# Reading an antibody interface on 4-carboxymuconolactone decarboxylase

The antibody Fv studied here covers a largely helical surface of 4-carboxymuconolactone decarboxylase from Pseudomonadota. At its centre, a helix ends in a leucine and a pair of asparagines before turning into a loop, with charged side chains nearby. All structures and outcomes below are predictions from a structural model, not verified by experiment.

Target sequence: MQDEQYQQGLSTRREVMGDAFVDRALAGTTPFTQPIQDHISRNAWGDVWQREGLDRKTRSLVTVAMLTALGKQHELKGHLRGALNNGATVQELQEVLLHAAVYCGIPASVDAFRTAAEVIDGA

Starting design: VH: QVQLVQSGAEVKKPGESLKISCKGSGYDFTNSHIGWVRQKPGKGLEWVGIINPLIGSTRYSPSFQGLVTFSADKSSSTAYLQWSSLQASDTAIYYCARGIFLGSNFVLDVWGQGTTVTVSS VL: QSVLTQPPSASGTPGQRVTISCSGGSSKTRIGNVNWYQQLPATAPKLLIYNANQRPSGVSDRFSGSKSGTSASLAISGLQSVDEADYFCAARYGNSVAVLFGGGTKLTVL

The predicted pose of the binder on its target:
């Protein structure tokens, strides 16, 4: 039984990341991975992403930049799709990744460009 | 100039399938969303849902979840709304509209002319 | 979810000013980002006002929008017979891409 914060978070996660993405994440959950999936829905999506200080597009662009810097390509791929769902343009994503090259390093940016190309060209 | 042109009127019987189209021109079809809006005879506007044509992501209004399917073909700049089994209550005009983000707002700035769907026995 | 409430009808005479209200029932309704759509008889809706008070290119400055608290208003000055139409407010629920429409206001020009 999941609380209201979890349910609200799951709804927001679906709105940003898409139903298919969330269905795959939940279907792939095991007893070992259940706690992190609960935490994601409750505390990222049900808490921080509920705040109105930044709109969802801006939150997505910031998230893309941070994941680029961290080199988390699997998570980055999902959030690139989320950014596009929230109204980011291909050109805005290019600008964020170019900006990251200056502050996070060219190799991190090149890896992120490669991941973004998969999302944009492979869709 | 940005334009959305929808397929022509449809007359169907309950239980039949239907796929209607919405073709965009005058802009990069993949740089914005397509929203679908229903208007039953004599009634107001109802949100059906949205598709991002670039990546195929969809989100349906709860009232329409499981009842309709959206799709898009990037190469032809066309979005589709589809029923697998029409009901008489599906009789309405269906609009597509381009959805864009202006600041923190989501706006339906260009509308198709509408496709009238009539479902009767 | 909350509902956007509009009066079902409004009327005025040519040259006068008419206002149409739109109120949200929930703090999550983004009434400050309300959009207004005009639907002329037997035609598709058209964007009239966005972000409460902004006019798209090509929309007459006779149309204006405002907001106060949980309410928004569309004003039409210099009323003309061609303004006879249905007017719908629309807003997002929270930050979602889901659109809430008001029930619409039928404007009659007498």
């Amino acid at each position: 039984m999941q609380d209201e914060q979890y349910q609200q978070g799951l709804s927001t996660r679906r709105e940003v990341m898409g139903d298919a993405f969330v269905d795959r994440a939940l279907a792939g959950t095991t007893p070992f991975t259940q706690p992190i999936q609960d935490h994601i829905s409750r505390n990222a999506w049900g808490d921080v992403w509920q705040r109105e200080g930044l709109d969802r597009k801006t939150r997505s662009l910031v998230t893309v930049a941070m994941l680029t810097a961290l080199g988390k390509q699997h998570e980055l791929k999902g959030h690139l799709r989320g950014a596009l769902n929230n109204g980011a343009t291909v050109q805005e994503l290019q600008e964020v990744l170019l900006h990251a090259a200056v502050y996070c390093g060219i190799p991190a940016s090149v890896d992120a460009f490669r991941t973004a190309a998969e999302v944009i060209d492979g869709a | 100039q940005v334009q959305l042109v929808q397929s022509g009127a449809e007359v169907k019987k309950p239980g039949e399938s239907l796929k209607i189209s919405c073709k965009g021109s005058g802009y990069d079809f993949t740089n914005s969303h397509i929203g679908w809006v229903r208007q039953k005879p004599g009634k107001g506007l109802e949100w059906v849902g949205i598709i991002n044509p670039l990546i195929g992501s969809t989100r349906y209004s709860p009232s329409f979840q499981g009842l309709v399917t959206f799709s898009a073909d990037k190469s032809s700049s066309t979005a589709y709304l589809q029923w697998s089994s029409l009901q008489a209550s599906d009789t309405a005009i269906y609009y597509c509209a381009r959805g864009i983000f202006l600041g923190s707002n989501f706006v339906l700035d260009v509308w198709g002319q509408g496709t009238t769907v009539t479902v009767s026995s | 979810q909350s509902v956007l409430t509009q009066p079902p009808s409004a009327s005025g005479t040519p040259g006068q000013r008419v206002t149409i209200s739109c109120s949200g029932g929930s703090s999550k309704t983004r009434i400050g980002n309300v959009n207004w759509y005009q639907q002329l008889p037997a035609t598709a809706p058209k964007l009239l006002i966005y972000n409460a008070n902004q006019r798209p290119s090509g929309v007459s400055d006779r149309f204006s929008g405002s907001k106060s608290g949980t309410s928004a208003s569309l004003a039409i000055s210099g009323l003309q017979s061609v303004d006879e139409a249905d007017y719908f407010c629309a807003a997002r629920y929270g930050n979602s891409v889901a659109v809430l429409f008001g029930g619409g206001t039928k404007l009659t020009v007498l």

Numbering runs sequentially along each chain. At the start, heavy-chain H33, N52, L54, I55, S57 and F101 gather around target L84 to G87. Heavy-chain R59 pairs with target D19, and light-chain N95 rests against target R56. Each mutant is made from, and compared with, the best design so far.

## Heavy-chain N52Q

The N52Q mutant is predicted to bind more tightly. In CDR-H2, asparagine hydrogen-bonds to the target L84 backbone, whereas the longer glutamine only grazes L84 and N85. The gain may come from elsewhere: heavy-chain N31 now meets target T89 and hydrogen-bonds to the V90 backbone, while heavy-chain L54 reaches target I120. Q52 is carried forward.

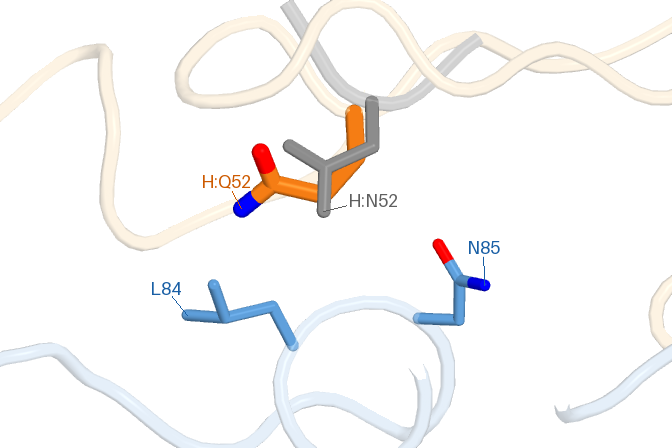
Heavy-chain N52Q beside target L84 and N85, with the old side chain gray, the new one orange and target residues blue. Dashes in these pictures mark polar contacts in a single prediction; the text counts only contacts that most of the models share.

## Heavy-chain Q52L/R59Q

With Q52L/R59Q, predicted affinity decreases. Leucine lies against target L84, but neutral Q59 trades the D19 salt bridge for simple contact with target E15. Heavy-chain N31 also loses its hold, and H33 its packing against target N85. Either replacement could be responsible, and neither is kept.

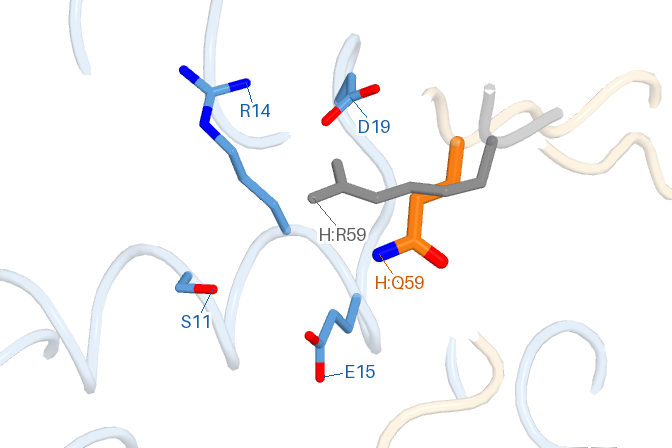
Heavy-chain R59Q with target R14, E15 and D19.

## Heavy-chain N31D/I55L

The N31D/I55L mutant ranks about the same and is set aside. In CDR-H1, aspartate still touches target T89 but loses the V90 backbone hydrogen bond, plausibly because its side chain has no donor. Leucine covers target R81 and L84 just as isoleucine does.

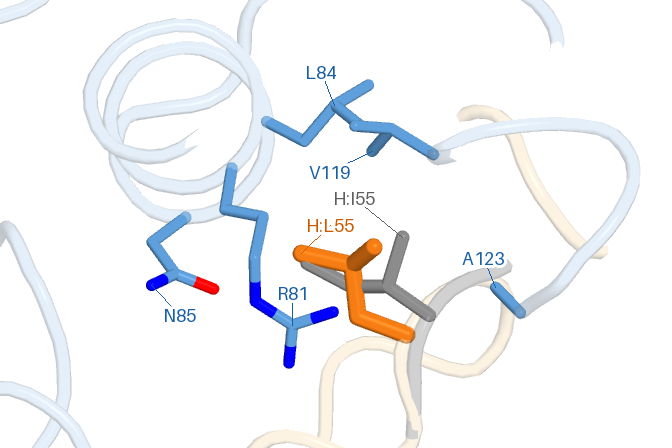
Heavy-chain I55L with target R81, L84 and N85.

## Heavy-chain F101Y

F101Y leaves predicted affinity essentially unchanged. Either ring in this CDR-H3 position lies against target N86 and G87, and the added hydroxyl finds no partner. F101 stays.

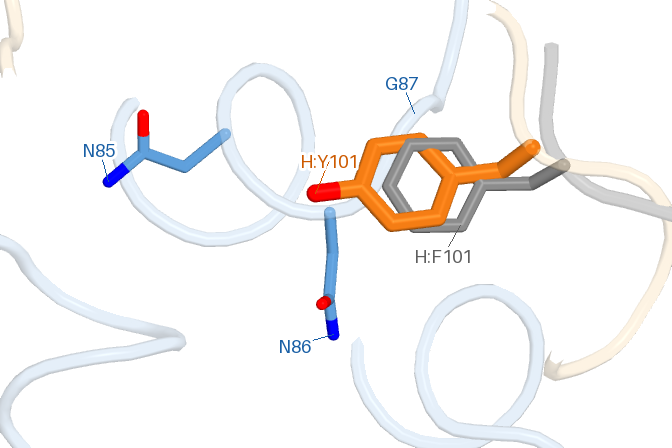
Heavy-chain F101Y with target N86 and G87.

## Heavy-chain Q52Y

Q52Y is predicted to bind far more weakly and is dropped. No reliable bound arrangement emerges, so its contacts cannot be read. A rigid ring may be too bulky for the space glutamine occupies beside target L84 and N85.

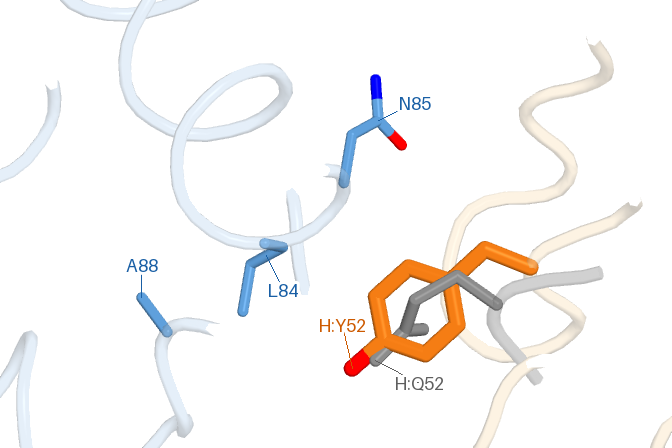
Heavy-chain Q52Y with target L84, N85 and A88.

## Heavy-chain F101S

The F101S mutant is a comparable predicted binder. Serine only brushes target K57, N86 and G87, which suggests that the ring's packing there contributes little. The best design so far keeps F101.

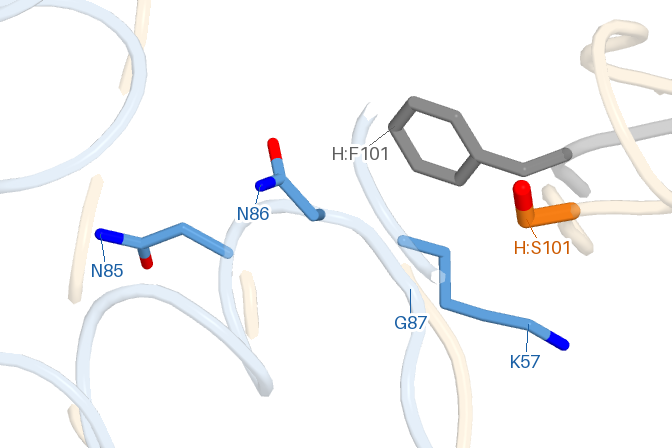
Heavy-chain F101S with target K57, N86 and G87.

## Heavy-chain R59Y

R59Y is a poorer predicted binder. Tyrosine gives up the salt bridge to target D19 and makes no lasting contact, although heavy-chain S57 gains a hydrogen bond to target R81. Together with the earlier mutant containing R59Q, this suggests that the acidic patch favors a positive charge. R59 stays.

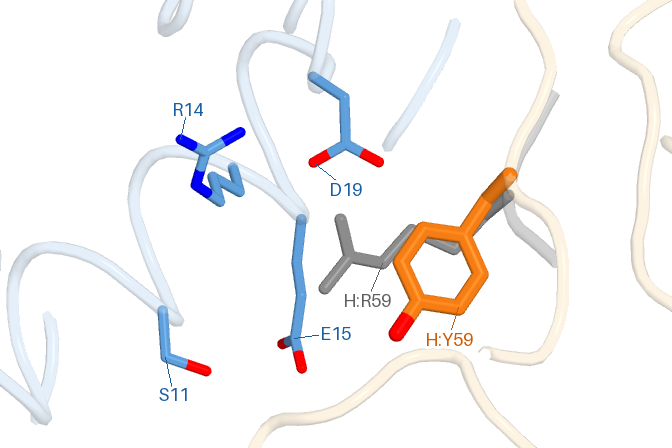
Heavy-chain R59Y with target R14, E15 and D19.

## Light-chain K28R

Predicted binding hardly changes with K28R. This CDR-L1 lysine only skims target Q8, and arginine, which keeps the charge, settles on no partner. The replacement is not kept.

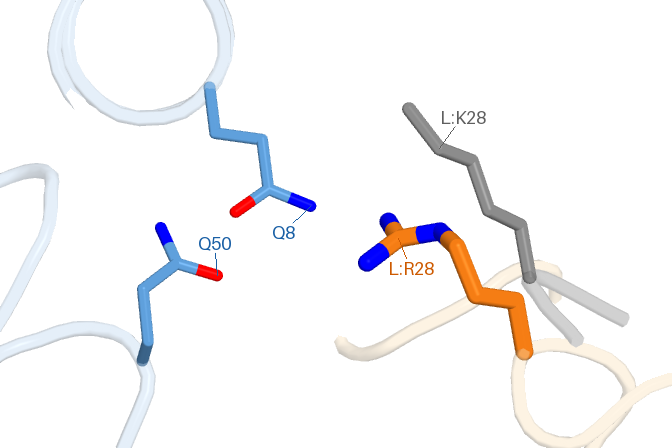
Light-chain K28R with target Q8 and Q50.

## Heavy-chain L54I / light-chain A98I

The L54I/A98I mutant ranks level with the best design so far. Isoleucine preserves leucine's hydrophobic contact with target L84 and I120, and heavy-chain Q52 settles against L84. Position 98 in CDR-L3 has no persistent target contact with either side chain. Neither replacement is adopted.

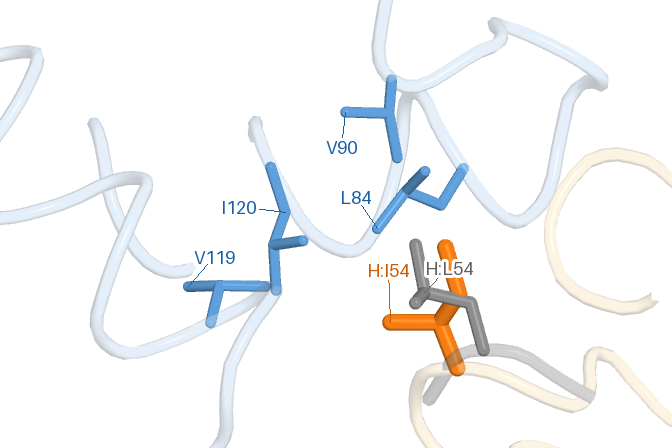
Heavy-chain L54I with target L84, V90 and I120.

## Heavy-chain N31L/F101S

Predicted affinity decreases sharply with N31L/F101S, and the complex has no dependable modelled structure. Because F101S alone makes little difference, suspicion falls on N31L or the combination. Leucine's side chain cannot hydrogen-bond to target V90, but the tolerated N31D mutant also lacks that bond, so nonpolar bulk may be the greater problem. The pair is discarded.

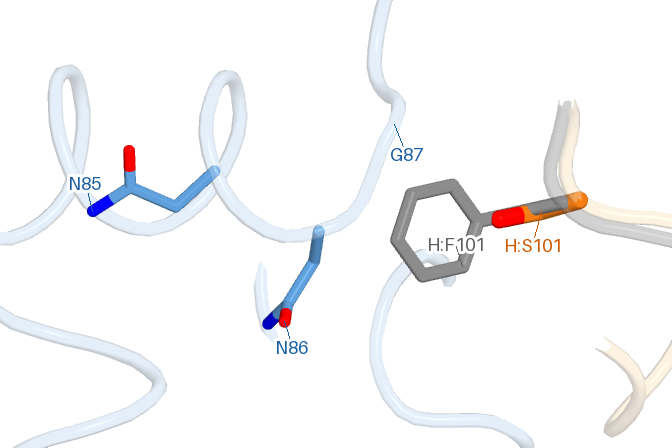
Heavy-chain F101S, laid onto the earlier design's pose, with target N85, N86 and G87.

## Heavy-chain H33Y

H33Y ranks far worse. In CDR-H1, histidine rests on target N85 and hydrogen-bonds to its backbone. Tyrosine makes backbone hydrogen bonds from L84 through G87 and packs against N85 and G87. These richer contacts do not explain the decline, though the larger ring might strain the fit. H33 stays.

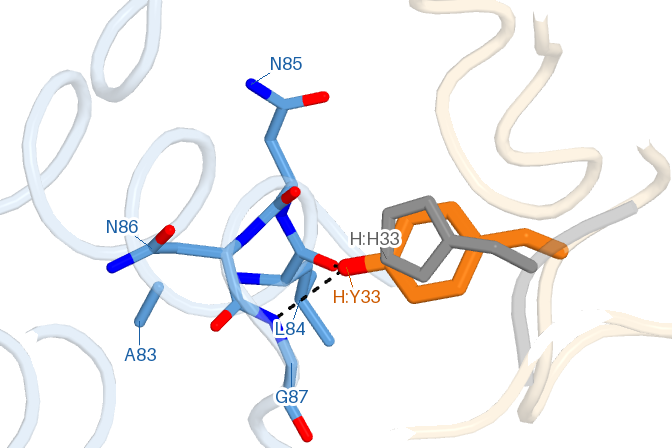
Heavy-chain H33Y with target L84, N85, N86 and G87.

## Light-chain R30H/A98R

The R30H/A98R mutant is predicted to bind better. In CDR-L1, histidine loses arginine's salt bridge and scarcely reaches target E52, while R98, like alanine, makes no stable target contact. The contacts leave the gain unexplained, and neither replacement can be credited alone. Both are carried forward.

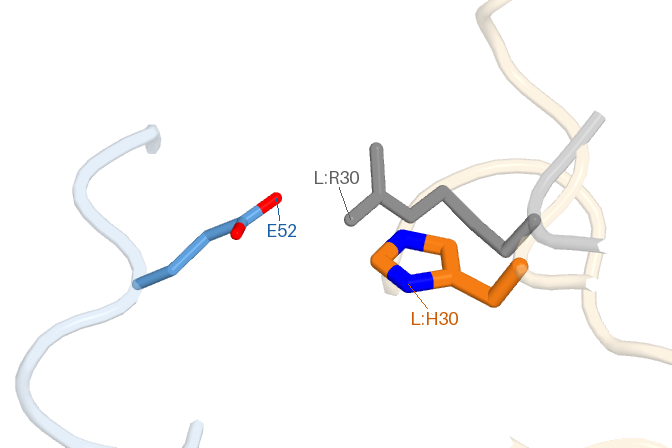
Light-chain R30H with target E52.

## Light-chain H30R/V97R

With H30R/V97R, predicted affinity increases. R30 restores the salt bridge to target E52. In CDR-L3, where valine has no regular partner, R97 forms a salt bridge and backbone hydrogen bonds with target E15, and both hydrogen-bonds to and lies against N85. Arginine's length and charged, donor-rich tip seem well suited to spanning these residues.

Heavy-chain R59 also gains a salt bridge to E15, and light-chain R92 no longer sits near the like charge of target R56. Both replacements are kept, with their separate shares unknown.

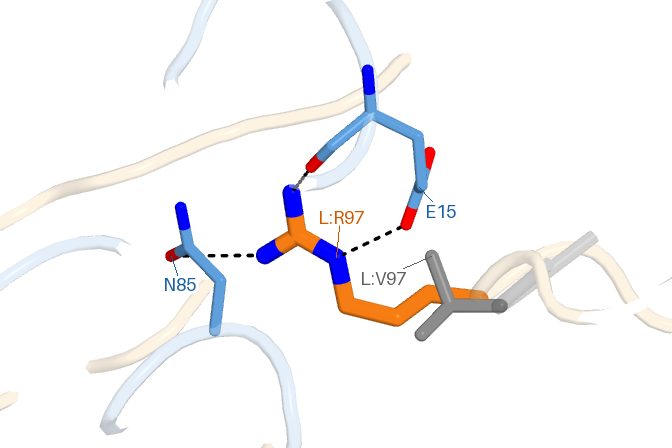
Light-chain V97R with target E15 and N85.

## Heavy-chain S57T / light-chain R97M

The S57T/R97M mutant is a much poorer predicted binder. In CDR-H2, threonine touches target N85 without serine's hydrogen bond. Methionine is long but uncharged and makes only glancing contact with target E15 and N85, while heavy-chain R59 loses its E15 salt bridge. The lost polar network is a likely cause, but either replacement may contribute, and both are dropped.

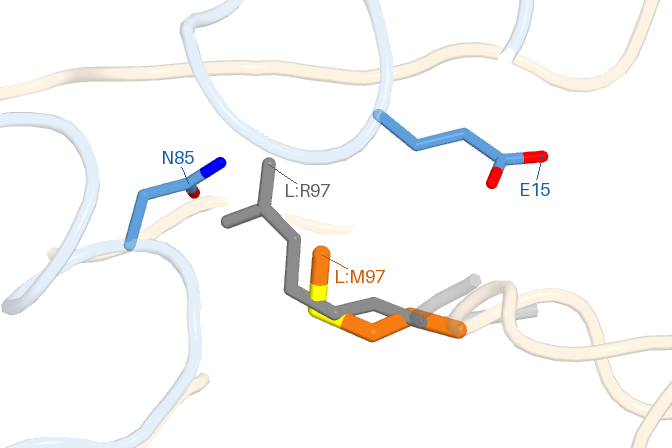
Light-chain R97M with target E15 and N85.

## Heavy-chain S57D

S57D is predicted to bind more tightly. Aspartate retains serine's hydrogen bond to target N85 and adds packing against it. The carboxylate is a good acceptor for an asparagine amide, and the closer fit may account for the gain. D57 joins the best design so far.

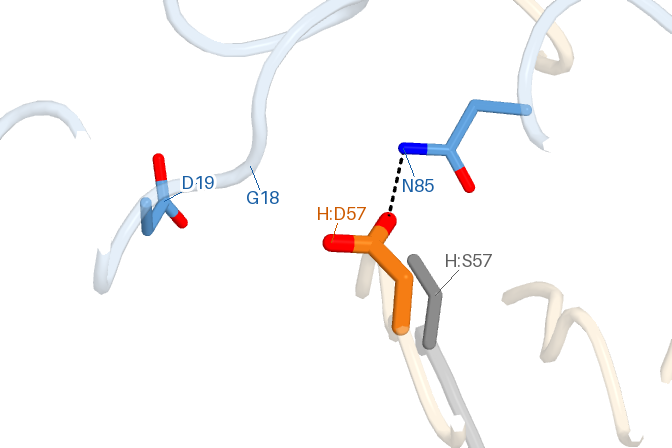
Heavy-chain S57D with target G18, D19 and N85.

## Light-chain R97F

R97F is predicted to bind far worse. Phenylalanine only brushes target E15, N85 and N86, losing arginine's salt bridge and hydrogen bonds. Heavy-chain R59 and light-chain S96 also let go of E15, and a regained hydrogen bond from heavy-chain H33 to the N85 backbone does not compensate. This lone replacement supports the inference that position 97 needs arginine's polar chemistry rather than bulk. R97 stays.

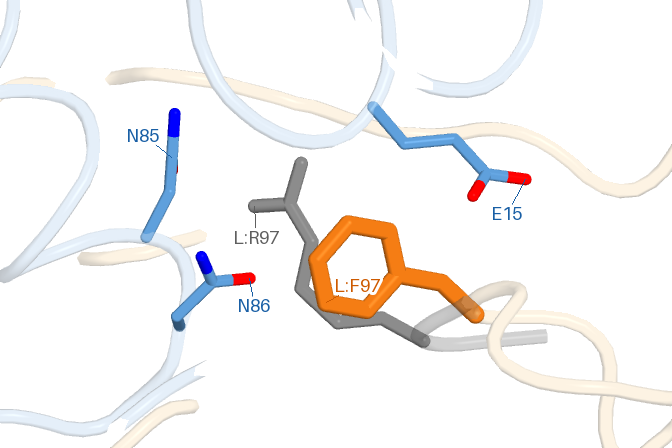
Light-chain R97F with target E15, N85 and N86.

## The resulting design

The best design overall carries heavy-chain N52Q/S57D and light-chain V97R/A98R, with light-chain position 30 back at arginine. It ranks far better than the start, and its interface is modelled with confidence.

Final design: VH: QVQLVQSGAEVKKPGESLKISCKGSGYDFTNSHIGWVRQKPGKGLEWVGIIQPLIGDTRYSPSFQGLVTFSADKSSSTAYLQWSSLQASDTAIYYCARGIFLGSNFVLDVWGQGTTVTVSS VL: QSVLTQPPSASGTPGQRVTISCSGGSSKTRIGNVNWYQQLPATAPKLLIYNANQRPSGVSDRFSGSKSGTSASLAISGLQSVDEADYFCAARYGNSRRVLFGGGTKLTVL

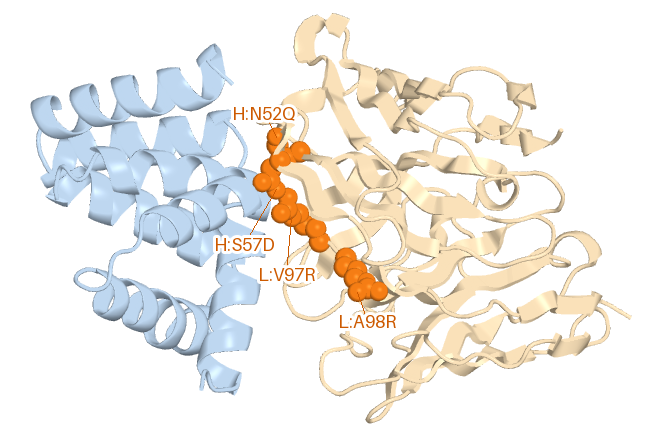
The whole final complex, with the target pale blue, the binder pale orange and side chains that differ from the start as orange spheres.

## What this target wants from a binder

The predictions favor positive charge facing target E15 and D19, supplied by heavy-chain R59 and light-chain R97. Around target N85 they favor polar partners: light-chain R97, heavy-chain D57 and histidine at heavy-chain 33. Beside target L84, glutamine is the preferred residue tried at heavy-chain 52, while heavy-chain 54 and 55 supply aliphatic packing and appear to accept leucine or isoleucine. A small polar residue seems to suit heavy-chain 31, next to target T89 and V90.

Heavy-chain 101 and light-chain 28 tolerate the replacements tried. Light-chain R30 pairs with target E52, but neither its benefit nor that of light-chain R98 is established separately.

The predictions argue against tyrosine at heavy-chain 33 or 52, against uncharged residues at heavy-chain 59 or light-chain 97, and, less certainly, against leucine at heavy-chain 31.